The target is the Hypp7078 protein from Branchiostoma lanceolatum.

Target sequence: MSSTDFYLNPLPDDFREKLRAKLQKKSVSTETGCRLWTGYIENGGRGYGSLKVPSHVEEGRVTLQVHRLAYFVEVNIRLTPSIHVSHLCGVKACVNVDHLSYEPAVVNSQRNTCFAAGQCFSHGPYRACLLLQ

Starting minibinder sequence: MSREEKIEVLREFLMDVRLDDDWDIANVLDQAGLDELAKRGGDPRIKEALLEIAEETIEEVVDSFDPGNLRLSLLRTRDAFVERIRRRFSQ

Co-folded model of the target and the binder:
């Protein structure tokens, strides 16, 4: 079951609202504005959050990264598989859409350098990093 | 926070949030590595067993629950819950 087809097809309204409720219930707010996932975390707790949901495209369930899902629920337009949903905050468990950016892989990679330096080196037309530390 | 208040937070987390519907049950079983059992989502006997395990988990963790570090306490509770599920259903 591929997540690619899931993101190429906008969500029906009822399913979208159920997903929005699930994302809200399974996360907690923090003082920095991050909203942190409390469900399954990949790589022994050091990776991205994940959730398996029914597919609206075909029969069965699909495993999704929750930050990409949160962005998709918010915008509800097709997402191209080669374009990343990156964390502006650098916090992998964050599902706050205001901390997420739909951008090429190279921009996403540049952000790792910024977080390591504690300084945003700018990303052309893409939003600056949220250095919330 | 009283012990009773901690129990209510933990019940909400384990029973209302993590075991709300068949989606949640399947996800919890998948996290425990019980892929075959997760395919049988919707079996009321599975949900009943998971609710029993949730009560056991609450009793295990309530006295160490730190409301001042809520997320960490919830993540530790989740881990304890998943481990108890794994032990109950795995050989």
């Amino acid at each position: 079951m591929s997540s690619t087809d899931f993101y190429l097809n906008p969500l029906p309204d009822d399913f979208r609202e159920k997903l929005r409720a699930k994302l809200q219930k399974k996360s907690v707010s923090t003082e920095t504005g991050c909203r942190l996932w409390t469900g399954y975390i990949e790589n022994g707790g050091r990776g991205y959050g994940s959730l398996k949901v029914p597919s609206h495209v075909e029969e069965g369930r699909v495993t999704l990264q929750v930050h990409r899902l949160a962005y998709f629920v918010e915008v509800n337009i097709r997402l191209t598989p080669s374009i990343h949903v990156s964390h502006l905050c650098g916090v992998k468990a964050c599902v706050n859409v205001d901390h997420l950016s739909y951008e090429p892989a190279v921009v996403n990679s540049q952000r790792n350098t910024c977080f390591a330096a504690g300084q945003c080196f700018s990303h052309g037309p893409y939003r600056a990093c949220l250095l919330l530390q | 926070m009283s012990r009773e208040e901690k129990i209510e937070v933990l019940r909400e987390f384990l029973m209302d949030v993590r075991l709300d519907d068949d989606w949640d049950i399947a996800n919890v079983l998948d996290q425990a590595g019980l892929d075959e059992l997760a395919k049988r989502g919707g079996d009321p006997r599975i949900k009943e067993a998971l609710l029993e395990i949730a009560e056991e988990t609450i009793e295990e963790v309530v006295d160490s629950f730190d409301p001042g570090n809520l997320r960490l306490s919830l993540l530790r509770t989740r881990d304890a819950f998943v481990e108890r599920i794994r032990r109950r259903f795995s050989q």

All structures and binding effects here come from computation, not from measurement.

## Variant 1

Q: Could changing the binder's Asp20 to Glu and Arg71 to His weaken the interaction with the target?

A: Unlikely; it should strengthen it greatly. In the binder's loop, Glu20 keeps the salt bridges to target Lys22 and Lys25. In helix 5, His71, like the arginine, rests against target Val28 and Leu36 and hydrogen-bonds to the Trp37 backbone. Binder Phe13 and Leu75 gain contact with target Thr38 and Ile41 respectively, while binder Val17 loses a backbone hydrogen bond to target Lys26. The fit may be closer, but neither substitution can be credited alone. This becomes the working design.

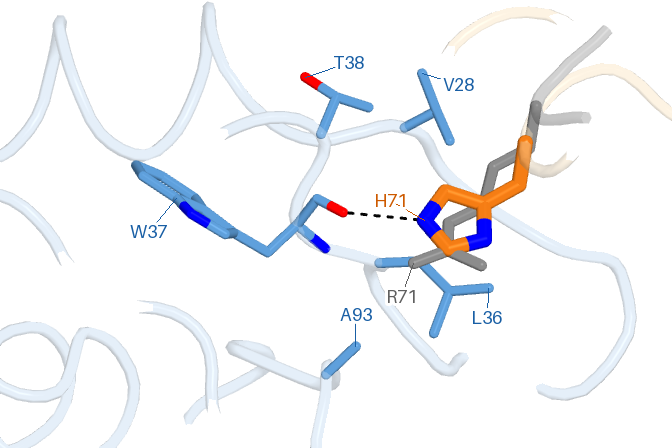
Arg71 to His, with the old side chain gray, the new one orange, and target residues including Val28, Leu36 and Trp37 blue. Only one of the repeated predictions is pictured each time, with dashes for its possible hydrogen bonds; a bond that most other predictions lack is treated as absent in the text.

## Variant 2

Q: Could Glu20 to Ser with Leu70 to Glu cost the binder some of its grip?

A: Yes, the predicted grip loosens sharply, and no reliable bound arrangement emerges. Serine lacks the charge that pairs with target Lys22 and Lys25, while the helix 5 substitution puts a charge where leucine grazes target Val28. Either could be responsible, and neither is kept.

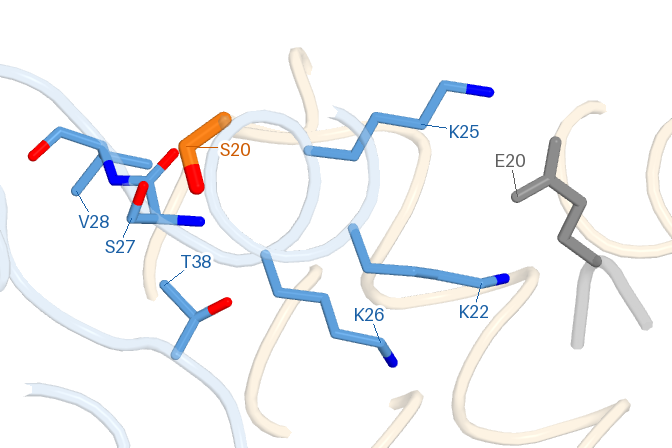
Glu20 to Ser, overlaid on the working design's pose, near target Lys22, Lys25 and Lys26.

## Variant 3

Q: How do Glu20 to Val and Ala38 to Lys in the binder change binding?

A: They severely erode predicted binding, leaving the binder's placement uncertain. Valine cannot form the loop's salt bridges, and lysine in helix 3 may repel target Arg61, which the alanine only skims. Both are dropped.

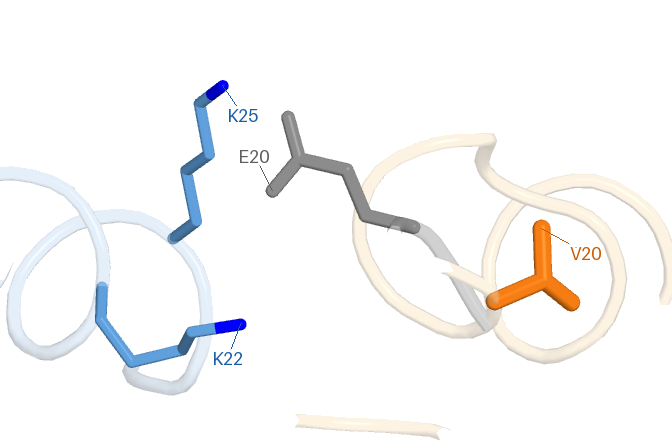
Glu20 to Val beside target Lys22 and Lys25.

## Variant 4

Q: Does changing the binder's Val17 to Leu sacrifice binding strength?

A: Yes, a great deal of predicted strength is sacrificed. Valine in helix 1 nestles against target Lys25 and Lys26, whose long carbon stems offer a nonpolar surface. Leucine gives up that packing and makes only a backbone hydrogen bond to Lys26, suggesting that its longer shape fits poorly. Valine stays.

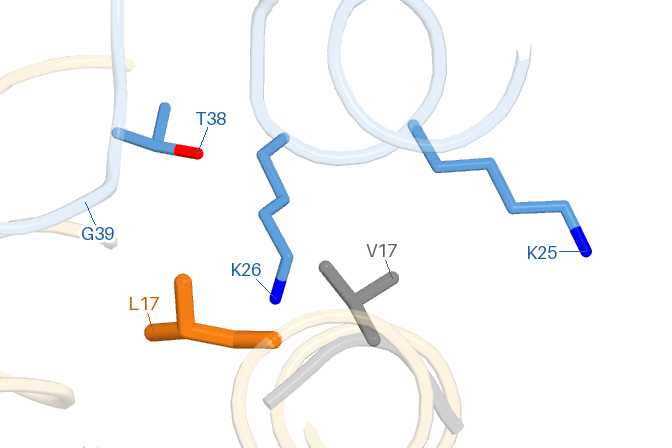
Val17 to Leu near target Lys25 and Lys26.

## Variant 5

Q: What do Phe13 to His and Asp30 to Glu do to the binder's affinity?

A: They leave predicted affinity about unchanged. In helix 1, histidine retains little of phenylalanine's contact with target Thr38. In helix 2, Glu30 preserves the salt bridges to target Lys52 and Arg61. Binder Asn27 gains a hydrogen bond to that arginine and binder Leu74 meets target Thr38, but binder Trp23 leaves target Phe15, Lys18 and Leu19. Gains and losses may cancel, and neither substitution is adopted.

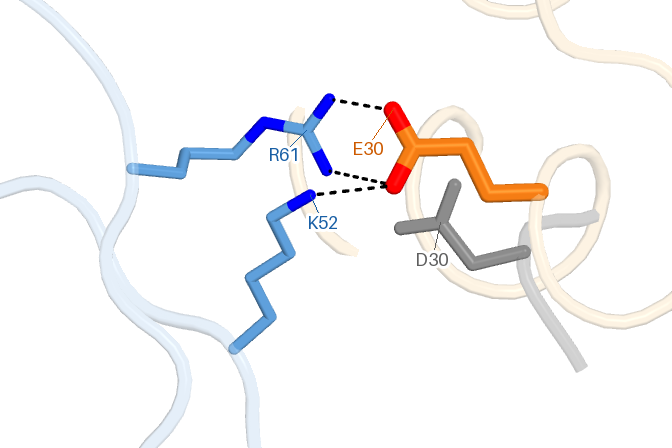
Asp30 to Glu with target Lys52 and Arg61.

## Variant 6

Q: Is Glu20 to Arg with Ala26 to Ser a neutral change for the binder?

A: No, it is predicted to be highly detrimental. Arg20 replaces the loop's salt bridges with a positive charge close to target Lys25. Position 26, in helix 2, only brushes target Arg61 before and after. Turning attraction into repulsion is the likelier cause, and the return of binder Val17's backbone hydrogen bond does not compensate. The working design stands.

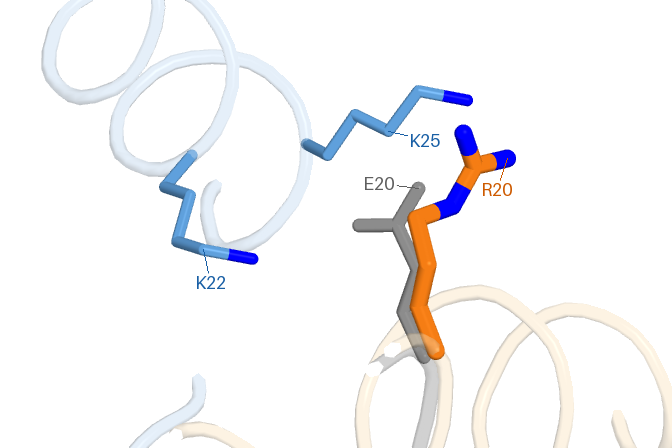
Glu20 to Arg beside target Lys22 and Lys25.

## Variant 7

Q: Could changing the binder's Val61 to Met weaken the interaction?

A: Unlikely; it is expected to stay similar. Neither side chain at this helix 4 position makes lasting contact with the target, which probably explains the indifference. Valine is retained.

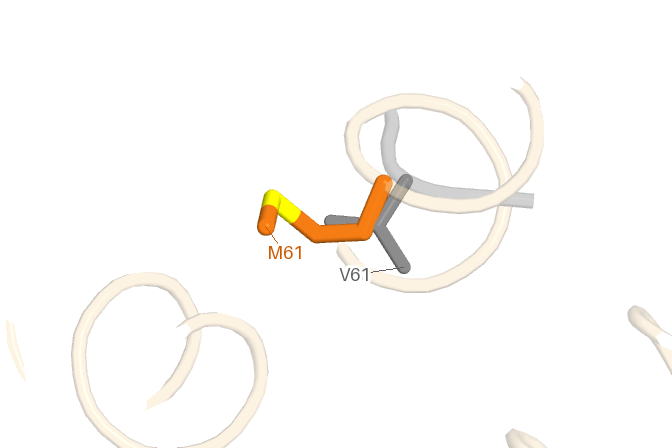
Val61 to Met, with no target residue near enough to draw.

## Variant 8

Q: Could Val17 to Tyr with Leu75 to Asn cost the binder some of its grip?

A: Yes, the modelled grip loosens greatly. Tyr17 still lies against target Lys25 but trades packing with Lys26 for a backbone hydrogen bond. Leu75 covers target Thr38 and Ile41, whereas polar asparagine scarcely reaches Trp37 and Thr38. Lost nonpolar contact plausibly outweighs the new contacts from binder Asp24 to target Lys22 and from binder Arg78 to the target's Thr38 backbone. Neither substitution is kept.

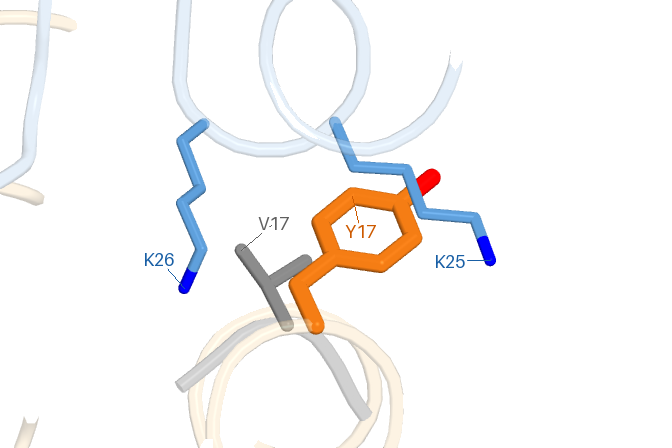
Val17 to Tyr with target Lys25 and Lys26.

## Variant 9

Q: Briefly, how does the binder's Asp30 to Glu change binding on its own?

A: It leaves predicted binding much as it is. Either acid pairs with target Lys52 and Arg61, so charge seems to matter more than length. Added hydrogen bonds, from the binder's Val17 backbone to target Lys26 and from binder Asn27 to target Arg61, bring no evident benefit. Asp30 stays.

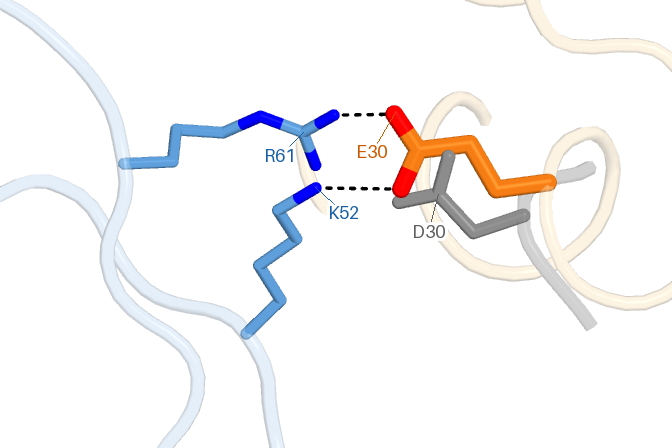
Asp30 to Glu beside target Lys52 and Arg61.

## Variant 10

Q: Does changing the binder's His71 to Ile sacrifice binding strength?

A: Yes, computed strength falls steeply. Isoleucine still contacts target Val28 and Leu36, but its side chain cannot hydrogen-bond to the Trp37 backbone as histidine and arginine both do. Binder Leu75 also loses target Ile41. The site appears to need a polar group as well as packing, and histidine remains.

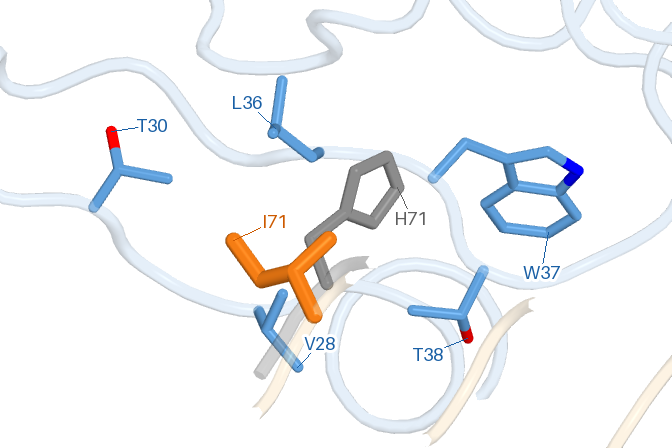
His71 to Ile near target Val28, Leu36 and Trp37.

## Variant 11

Q: What do Asp30 to Phe and His71 to Ser do to the binder's affinity?

A: They are predicted to impair it severely, and the complex cannot be modelled with confidence. Phenylalanine offers no charge to target Lys52 and Arg61, and serine is probably too short to fill histidine's place by target Val28 and Leu36. The effects cannot be separated, and both substitutions are discarded.

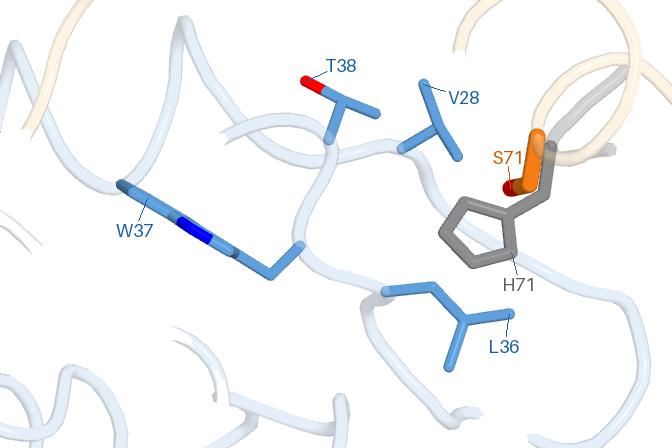
His71 to Ser, overlaid on the working design's pose, near target Val28, Leu36 and Trp37.

## Variant 12

Q: Is Asn27 to Gln with Asp30 to Gln a neutral change for the binder?

A: No, it is very detrimental to predicted binding. In helix 2, Gln27 keeps asparagine's packing with target Lys52 and its hydrogen bond to that residue's backbone, and also reaches Leu51. Gln30 touches and hydrogen-bonds to target Lys52, but the salt bridges to Lys52 and Arg61 vanish. The missing charge is the stronger suspect. Neither substitution goes forward.

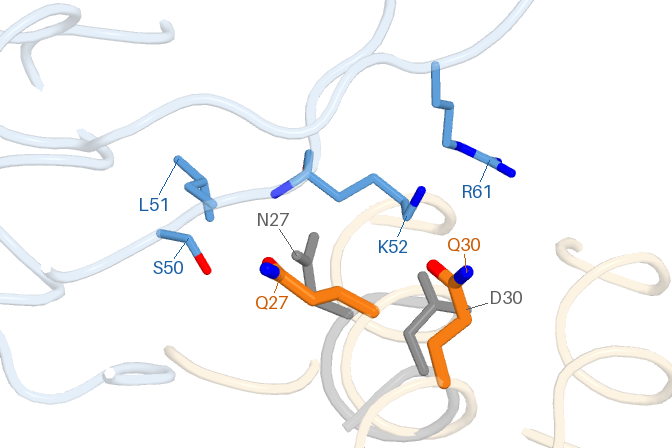
Asn27 to Gln and Asp30 to Gln with target Leu51, Lys52 and Arg61.

## Variant 13

Q: Could changing the binder's Leu75 to Gly and Arg78 to Gln weaken the interaction?

A: Yes, a large weakening is expected. Glycine has no side chain to cover target Thr38 and Ile41, and it may destabilize helix 5. Arg78 lies against target Gly39 and hydrogen-bonds to its backbone, whereas glutamine merely grazes Thr38. The working design keeps leucine and arginine.

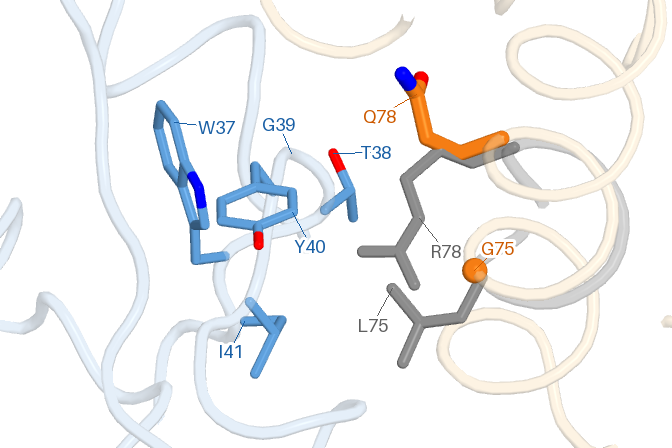
Leu75 to Gly and Arg78 to Gln near target Thr38, Gly39 and Ile41.

## Variant 14

Q: Could Trp23 to Tyr with Asp24 to Gln cost the binder some of its grip?

A: Yes, the computed grip slackens drastically, with no dependable placement on the target. In helix 2, Trp23 spans target Phe15, Lys18, Leu19, Lys22, Val53 and Pro54, while binder Asp24 pairs with target Lys22 and Lys26. Losing the acid may be the cause, or tyrosine may suit the patch poorly. Both substitutions are set aside.

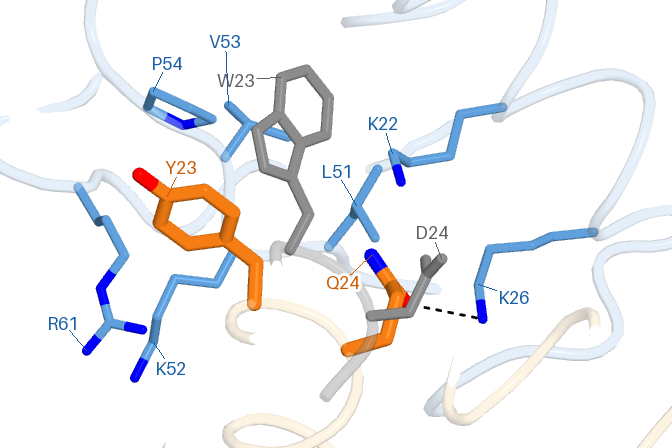
Trp23 to Tyr and Asp24 to Gln near target Lys22, Lys26, Val53 and Pro54.

## Variant 15

Q: In short, how does the binder's Phe13 to Met change binding?

A: It erodes predicted binding heavily. Methionine loses most of the contact with target Thr38, which binder Leu74 now meets. Yet the histidine in variant 5 comes with the same shift and no overall penalty, so these contacts do not explain the result. A flat ring may matter here. Phe13 stays.

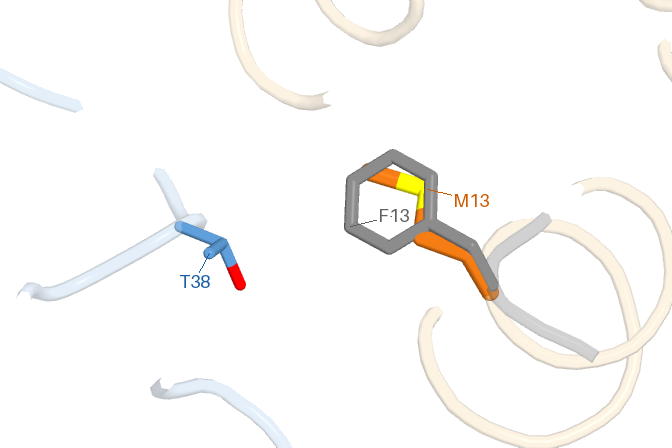
Phe13 to Met beside target Thr38.

## Variant 16

Q: Does changing the binder's Asp21 to Asn sacrifice binding strength?

A: Yes, much of the predicted strength goes. This loop aspartate forms salt bridges with target Lys18 and Lys22, while asparagine hardly reaches Lys22. Binder Asp24 settles against that lysine, but binder Trp23 loses target Phe15 and Lys18, and binder Asp30 loses target Arg61. Since asparagine nearly matches aspartate in size, charge is probably what counts. Asp21 is retained.

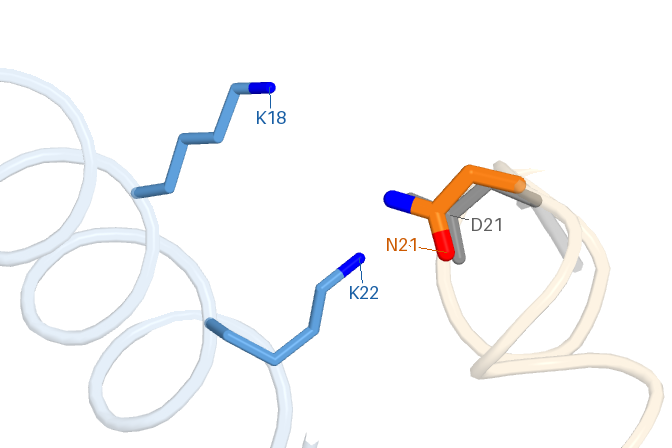
Asp21 to Asn with target Lys18 and Lys22.

## Variant 17

Q: What do Phe13 to Tyr and Leu74 to Phe do to the binder's affinity?

A: They impair predicted affinity. Tyr13 stays against target Thr38 and adds a hydrogen bond to its backbone. In helix 5, Phe74 presses on target Val28 and Thr38, which leucine only skims. These added contacts do not explain the decline, though crowding by larger side chains is possible. Neither is adopted.

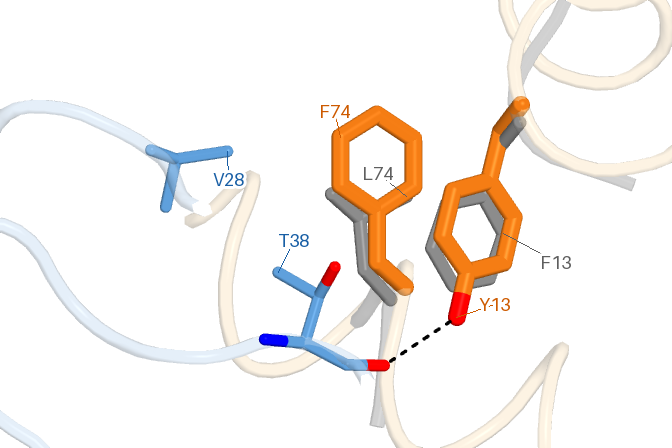
Phe13 to Tyr and Leu74 to Phe with target Val28 and Thr38.

## Variant 18

Q: Is the binder's Trp23 to Met a neutral change as far as binding goes?

A: No, it is predicted to be beneficial. Methionine keeps contact with target Lys18, Lys22 and Pro54 while giving up Phe15, Leu19 and Val53. The smaller footprint does not itself account for the gain; perhaps a flexible nonpolar chain fits more easily beside the lysine stems. Met23 enters the working design.

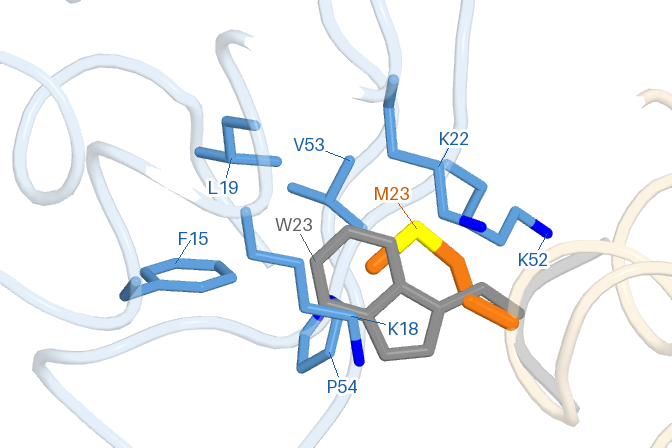
Trp23 to Met near target Lys18, Lys22 and Pro54.

## Variant 19

Q: Could changing the binder's Arg18 to Glu and Gln31 to Glu weaken the interaction?

A: Unlikely; it is expected to strengthen it. In helix 1, Arg18 only brushes target Lys26, Thr38 and Gly39, whereas glutamate forms a salt bridge with Lys26. In helix 2, Glu31 leans on target Tyr40 as glutamine does. Binder Glu20 takes over from Val17 in packing against target Lys25, and binder Arg78 loses its hydrogen bond to target Gly39. The new charge pair is a plausible cause, though it is not tested alone. Both substitutions are kept.

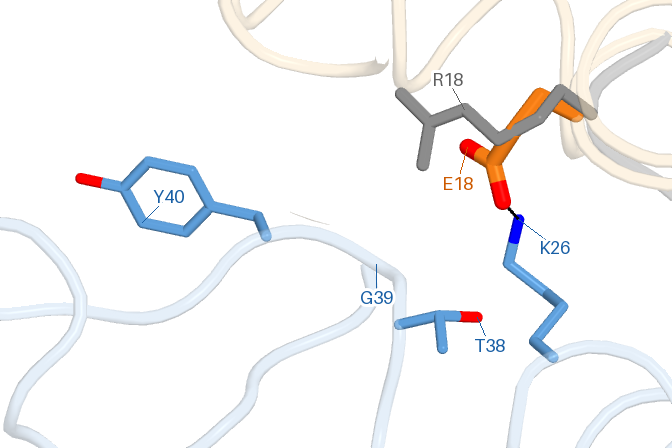
Arg18 to Glu near target Lys26, Thr38, Gly39 and Tyr40.

## What the target wants

The best design overall is variant 19: MSREEKIEVLREFLMDVELEDDMDIANVLDEAGLDELAKRGGDPRIKEALLEIAEETIEEVVDSFDPGNLHLSLLRTRDAFVERIRRRFSQ

It carries Arg18 to Glu, Asp20 to Glu, Trp23 to Met, Gln31 to Glu and Arg71 to His. Its interface is modelled with confidence, and it is predicted to bind far better than the starting design.

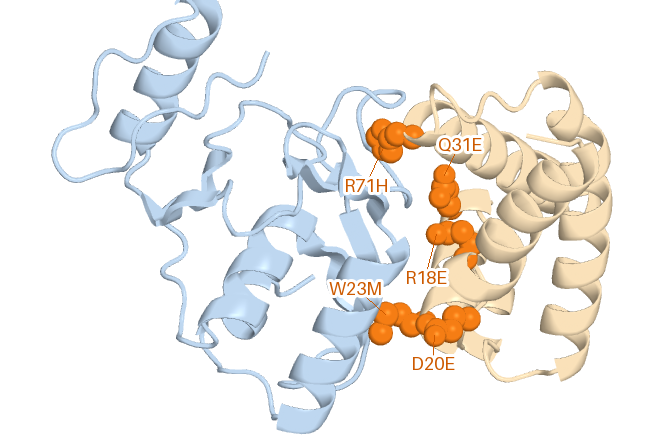
The final complex, with the target pale blue, the binder pale orange, and side chains that differ from the start as orange spheres.

Above all, the predictions favor acids facing the target's positive charges. Binder Glu18, Glu20, Asp21 and Asp24 meet the target helix bearing Lys18, Lys22, Lys25 and Lys26, while either acid at binder position 30 serves target Lys52 and Arg61. The evidence is cleanest for Asp21, whose charge is removed with no other substitution.

They also favor well-fitted packing over sheer bulk. On the binder, that means a ring such as phenylalanine at 13, compact valine at 17, methionine at 23 and probably leucine at 75. Position 71 does best with a side chain such as histidine, which both contacts target Val28 and Leu36 and hydrogen-bonds to the Trp37 backbone. Binder Asn27, Glu31 and Arg78 add contacts with target Lys52, Tyr40 and Gly39 respectively, though their separate worth is untested.

The predictions argue against neutralizing or reversing the salt-bridging acids, enlarging binder Val17, stripping helix 5 of its contacting side chains, or assuming that extra contacts mean tighter binding.